The target is a DUF917 domain-containing protein from Pseudomonadota.

Target sequence: MENRIKKVDREALALIAKGSTVLGAGGGGDPYVGRLMVQQILGESGSVDVVQIEDLNHDALVMPIAMMGAPQVMQEKFPSGKEIPKLIEMMERLLERKVEAILCIEAGGLNSTIPFIAAAQMGIPIVDADAMGRAFPELQMVTLTLGGMGATPMAMVDDKGNGATFDTISNQWTEKLARALTIEMGGSAMVSLYPILAGPSRPYLIEGSLSTALDMGRILDEHKSGAAHALADTYGGRVLFTGRVRDVERRSDAGFTKGKLVLEGQLDFDGKGMDLSFQNEFLAGWVEGDLVATTPDLITLLDANTGGPVTTDMVKYGLSVHVLGLPCDPIWRSDEAIGLVGPRYFGIDADYQPL

Starting binder sequence: SRKERIARKYARLALEELEIIEKLADRFPDSLELNRLARIGRALYNFISNNVELSEYWFRLLLNVLKETRKDVEKEVPEETERERRRQ

All structures and binding changes described here are computed predictions, not measurements.

Is p.Lys23Ala/p.Phe47Tyr an upgrade?

Result: No, a large predicted downgrade. The binder's Lys23, in helix 1, has no stable contact with the target, while its Phe47, in helix 2, rests against target Lys77 and Phe78. The variant cannot be placed reliably on the target, so neither the lost charge nor the added hydroxyl can be singled out. The starting design remains the parent sequence.

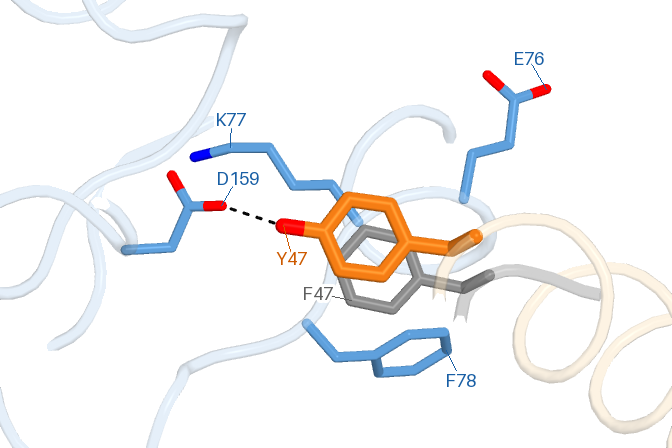
Close-up of p.Phe47Tyr, with the old side chain in gray, the new one in orange, and target Glu76, Lys77, Phe78 and Asp159 in blue. These views use one predicted model apiece and draw its polar contacts as dashes; only those that persist from model to model count as bonds in the text.

True or false: relative to the parent sequence, would p.Leu32Glu/p.Glu79Asp favor binding?

Result: False; it is predicted to disfavor binding strongly. Binder Leu32, in helix 2, lies against target Lys316 and Leu319, whereas binder Glu79 sits in a loop with no lasting target contact. No dependable complex emerges. Glutamate might seem a good partner for a lysine, but Leu32 probably uses that lysine's hydrocarbon stem, which a carboxylate would cover poorly.

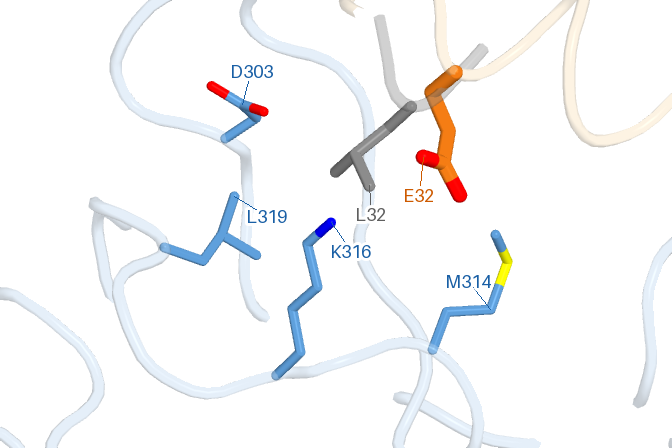
The p.Leu32Glu replacement, overlaid on the parent's pose, with target Asp303, Met314, Lys316 and Leu319.

How would you rate p.Arg36Leu/p.Leu37Tyr/p.Leu44Ala/p.Glu79Asp as a modification to binding?

Result: Very harmful, by prediction. In the parent's helix 2, Arg36 forms a salt bridge with target Asp30 and leans on Met314, Leu37 meets target Tyr32, and Leu44 covers target Val33 and Phe78. The variant has no trustworthy placement. Leucine cannot make the salt bridge, tyrosine adds bulk and alanine removes nonpolar surface, so several causes are plausible.

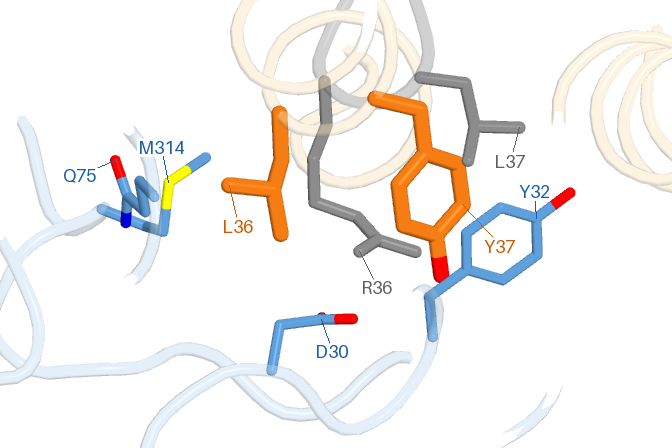
The p.Arg36Leu/p.Leu37Tyr replacements with target Asp30, Tyr32, Gln75 and Met314.

Is p.Leu44Phe/p.Phe47Leu/p.Trp58Phe/p.Thr69Ile a poorer binder than the parent sequence?

Result: Yes, a poorer binder in the prediction. The binder's new Phe44 keeps target Val33 and Phe78 and adds Leu36, but its Leu47 holds only Phe78, giving up Lys77. In helix 3, Phe58 loses tryptophan's contact with target Ser80, and Ile69 gains target Leu36 but forfeits threonine's hydrogen bond to Tyr32. Binder Lys71 also comes near the like-charged target Arg10. The added nonpolar contacts apparently do not repay these costs.

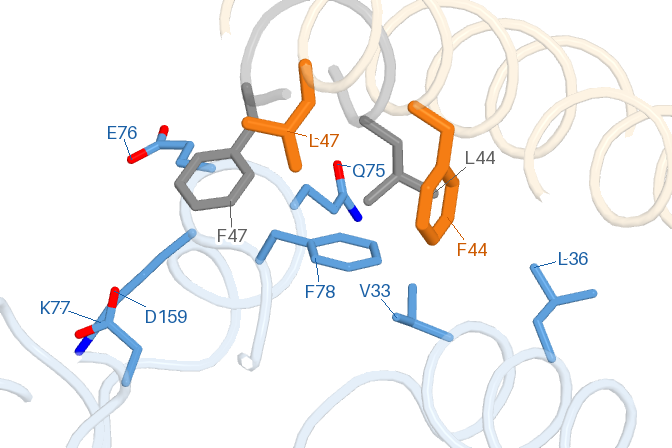
The p.Leu44Phe/p.Phe47Leu replacements with target Val33, Leu36, Lys77 and Phe78.

Is p.Phe47Asp/p.Asp72Glu an upgrade?

Result: No, it is modelled as a major downgrade. The parent's Phe47 covers target Lys77 and Phe78, while its Asp72, in helix 3, hydrogen-bonds to target Tyr32 and pairs with Arg35. The variant's position on the target is uncertain. A small acid is probably a poor substitute for a ring beside target Phe78, although the longer Glu72 could also upset the polar contacts.

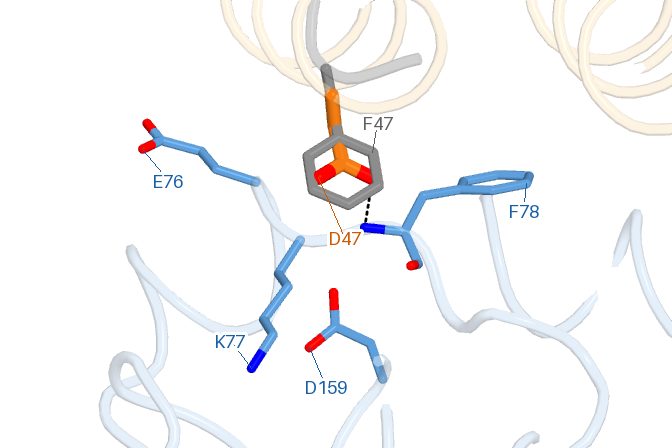
The p.Phe47Asp replacement with target Glu76, Lys77, Phe78 and Asp159.

True or false: would p.Arg27Gln/p.Phe47Tyr/p.Glu53Asp/p.Leu61Trp favor binding over the parent sequence?

Result: True, according to the prediction, and this variant becomes the parent sequence. Binder positions 27, in helix 1, and 53, in a loop, make no consistent target contact before or after. Tyr47 keeps target Lys77 and Phe78, and Trp61, in helix 3, keeps target Gln40 and Phe78. Elsewhere, binder Glu68 gains a salt bridge to target Arg35 and contact with Gln39, while binder Leu44 leaves target Val33 and binder Trp58 leaves target Ser80.

These contacts do not reveal which replacement helps. Tyr47 is tolerated here, so the first variant's setback may stem from p.Lys23Ala or from that particular combination.

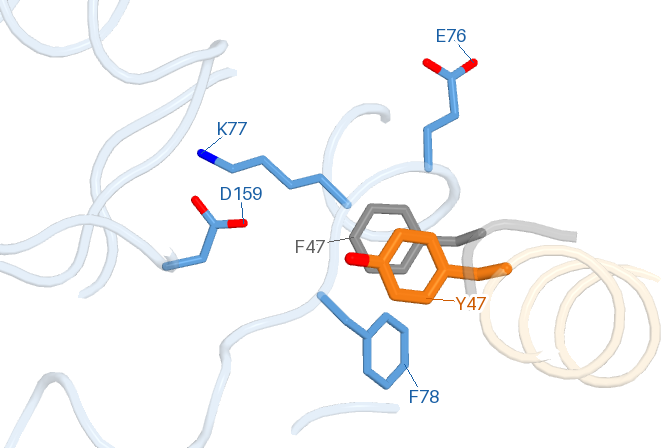
The p.Phe47Tyr replacement with target Glu76, Lys77, Phe78 and Asp159.

How would you rate p.Tyr47Phe/p.Trp61Leu as a modification to the new parent's binding?

Result: Beneficial, by prediction, so this is now the parent sequence, still carrying Gln27 and Asp53. Binder Phe47 retains target Lys77 and Phe78 and adds Asp159. Binder Leu61 keeps target Gln40 but trades Phe78 for Met37 and Ile41, a nonpolar surface that plausibly suits the smaller side chain.

Other contacts change too. Binder Asp53 now makes a backbone hydrogen bond with target Lys82, binder Ala43 meets target Phe78, and binder Leu32 reaches target Met314, although binder Glu68 loses its salt bridges. The two reversions arrive together and share the credit.

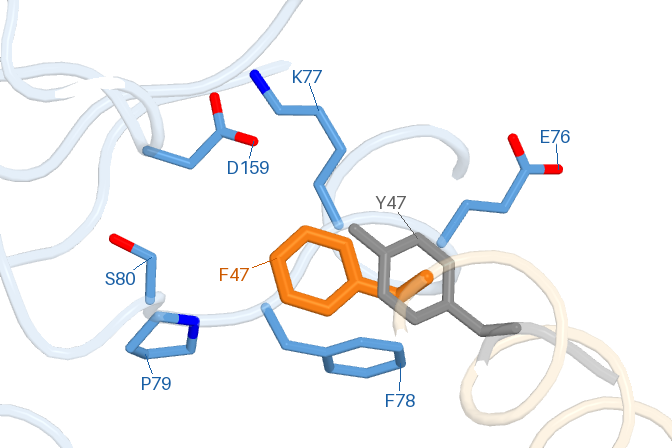
The p.Tyr47Phe replacement with target Lys77, Phe78, Ser80 and Asp159.

Is p.Asp30Glu/p.Leu44Gly a poorer binder than the parent sequence?

Result: Yes, a much poorer one in the model. Binder loop position 30 only grazes target Lys316 with either acid. Binder Leu44 sits against target Phe78, which Gly44 scarcely reaches. The binder shifts, losing its Leu32, Asp53 and Leu54 interactions with target Lys316, Lys82 and Ser80, respectively. Glycine is the likelier cause, since it removes a packing side chain and tends to destabilize helices.

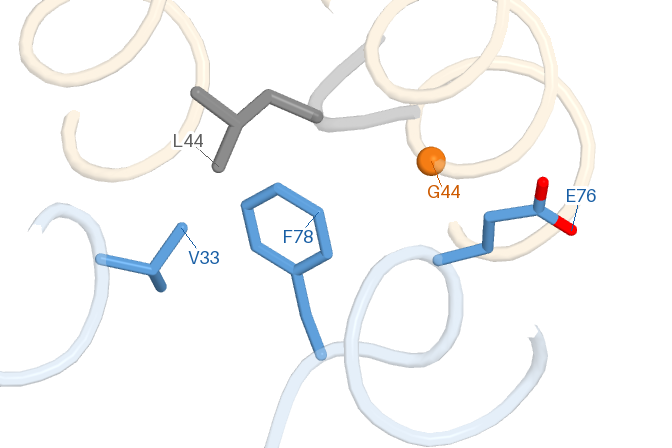
The p.Leu44Gly replacement with target Val33, Glu76 and Phe78.

Is p.Arg39Asn/p.Ala43Thr/p.Leu54Thr/p.Leu61Trp an upgrade?

Result: No, a steep computed downgrade. In the binder's helix 2, Asn39 loses arginine's faint contacts with target Gln75 and Met314, and Thr43 merely brushes Gln75 where alanine met Phe78. In the binder's loop, Thr54 gives up target Ser80. Trp61 again takes target Gln40 and Phe78, abandoning Met37 and Ile41.

The binder moves, and its Trp58 loses target Met37 and a hydrogen bond to the Pro79 backbone. Trp61 appeared in an earlier improvement, so it is not prohibitive in itself, but it may favor a different seating.

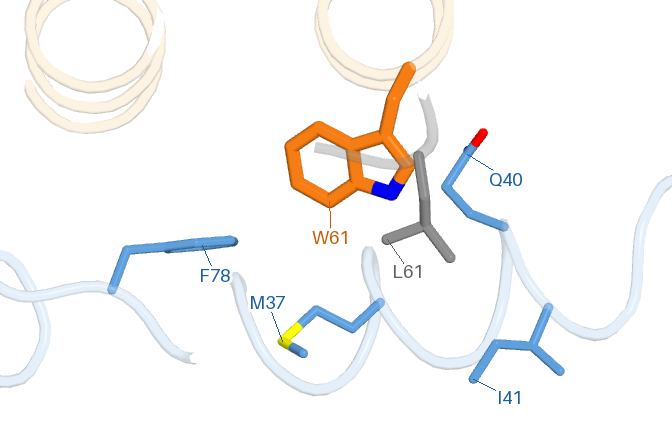
The p.Leu61Trp replacement with target Met37, Gln40, Ile41 and Phe78.

True or false: relative to the parent sequence, would p.Leu37Met/p.Trp58Ile favor binding?

Result: False; it is expected to disfavor binding. Binder Met37 meets target Tyr32 just as leucine does. The parent's Trp58, however, spans target Met37, Pro79, Ser80, Gly81 and Gln121 and hydrogen-bonds to the backbone at Pro79 and Ser80. Ile58 retains only the packing against Ser80 and Gly81. Tryptophan's broad ring and NH donor probably matter here, as the earlier Phe58 variant also suggests.

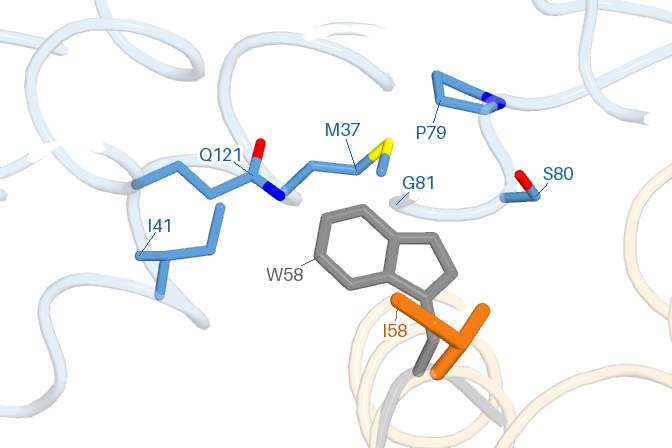
The p.Trp58Ile replacement with target Met37, Pro79, Ser80, Gly81 and Gln121.

How would you rate p.Leu37Ile/p.Asp53Thr/p.Tyr57Phe/p.Val65Ile as a modification to binding?

Result: Harmful, the prediction says. Binder Ile37 hardly reaches target Tyr32, against which leucine packs. Binder Thr53 hydrogen-bonds to target Lys82 but cannot supply aspartate's salt bridge. In helix 3, Phe57 loses tyrosine's marginal contact with target Ile41, while Ile65 preserves valine's contacts with target Leu36 and Met37. The missing charge and looser packing are plausible explanations, though neither is isolated.

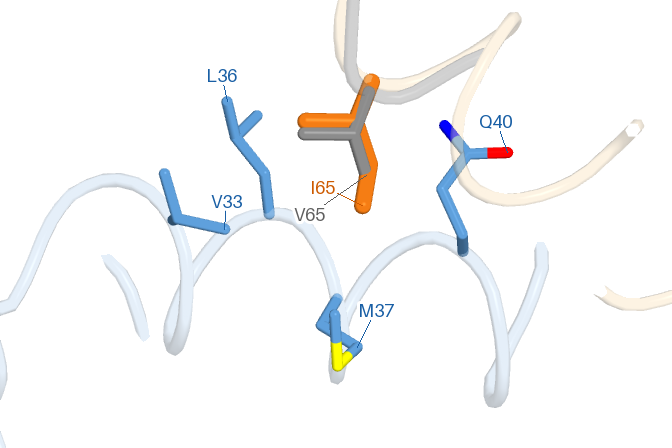
The p.Val65Ile replacement with target Val33, Leu36, Met37 and Gln40.

Is p.Arg36Lys/p.Val65Asn/p.Glu68Ile/p.Thr69Asn a poorer binder than the parent sequence?

Result: Yes, it is predicted to be far poorer. The parent's Arg36 pairs with target Asp30, and its Val65, Glu68 and Thr69 line helix 3 against target Leu36, Met37 and Tyr32. No credible arrangement of the complex is found for the variant. Lysine keeps the charge but not arginine's flat hydrogen-bonding group, and the asparagines put amides against a largely nonpolar surface. Either change could contribute.

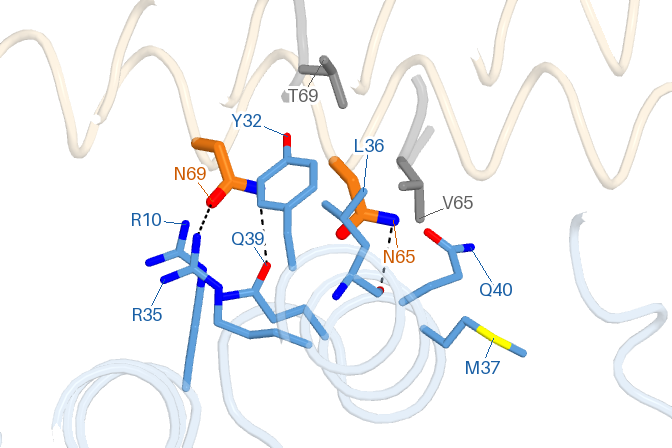
The p.Val65Asn/p.Thr69Asn replacements with target Tyr32, Leu36, Met37 and Gln40.

Is p.Ala43Asp/p.Val65Ile an upgrade?

Result: No, a large downgrade in predicted binding. Binder Ala43 fits against target Phe78, whereas Asp43 only skims Gln75. Binder Ile65 keeps target Leu36 but swaps Met37 for Phe78. Binder Glu68 and Asp72 regain salt bridges to target Arg10 and Arg35, yet interactions with target Lys316, Lys82 and Ser80 are lost. A charge beside target Phe78 is the likelier problem, since Ile65 preserved valine's contacts in an earlier variant.

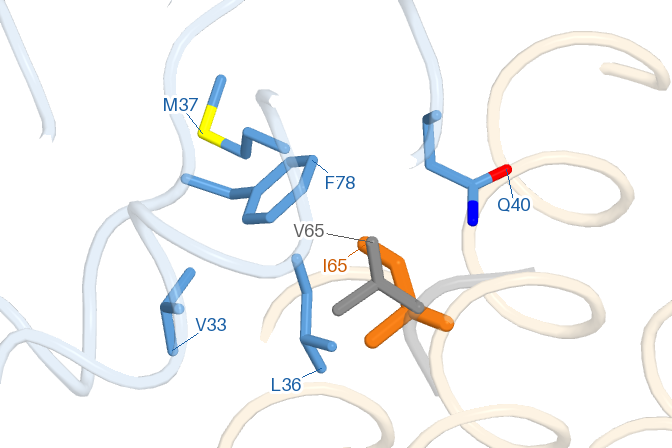
The p.Val65Ile replacement with target Leu36, Met37, Gln40 and Phe78.

The best design overall is the p.Tyr47Phe/p.Trp61Leu variant, which differs from the start only by p.Arg27Gln/p.Glu53Asp. Its interface is modelled with confidence, and its predicted binding is far better than the starting design's. Asp53 offers a plausible reason through its salt bridge to target Lys82, but it is never tested apart from Gln27.

Final binder sequence: SRKERIARKYARLALEELEIIEKLADQFPDSLELNRLARIGRALYNFISNNVDLSEYWFRLLLNVLKETRKDVEKEVPEETERERRRQ

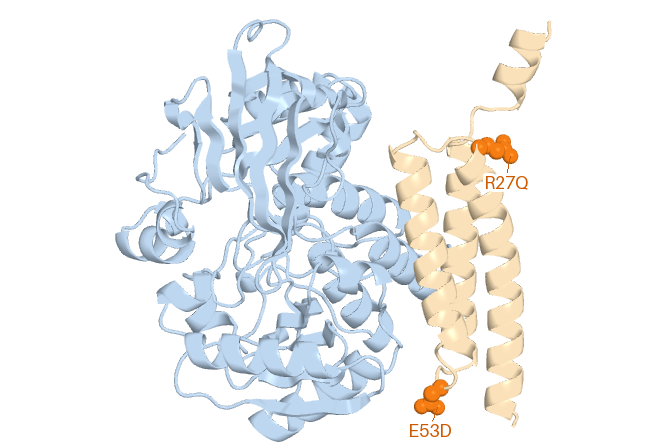
The whole final complex, with the target in pale blue, the binder in pale orange, and side chains that differ from the start as orange spheres.

For this target, the predictions favor a largely nonpolar face built from binder helices 2 and 3. Target Phe78 is best served by a small Ala43, an aliphatic Leu44 and an aromatic Phe47. Target Tyr32 takes packing from binder Leu37, Ile40 and Thr69 and a hydrogen bond from Asp72. Binder Leu61, Leu62 and Val65 cover the patch formed by target Leu36, Met37 and Ile41, while binder Leu32 covers target Met314 and Lys316.

Around that face, the predictions favor binder Trp58 against the target's Pro79 to Gly81 loop, a positive Arg36 opposite target Asp30, and a negative Asp53 opposite target Lys82. Because every variant combines replacements, the warnings are inferences: avoid acids at binder positions 32, 43 and 47, shrinking positions 44 or 58, and polar amides at 65 and 69. Extra salt bridges at the rim do not appear to compensate for disturbing these contacts.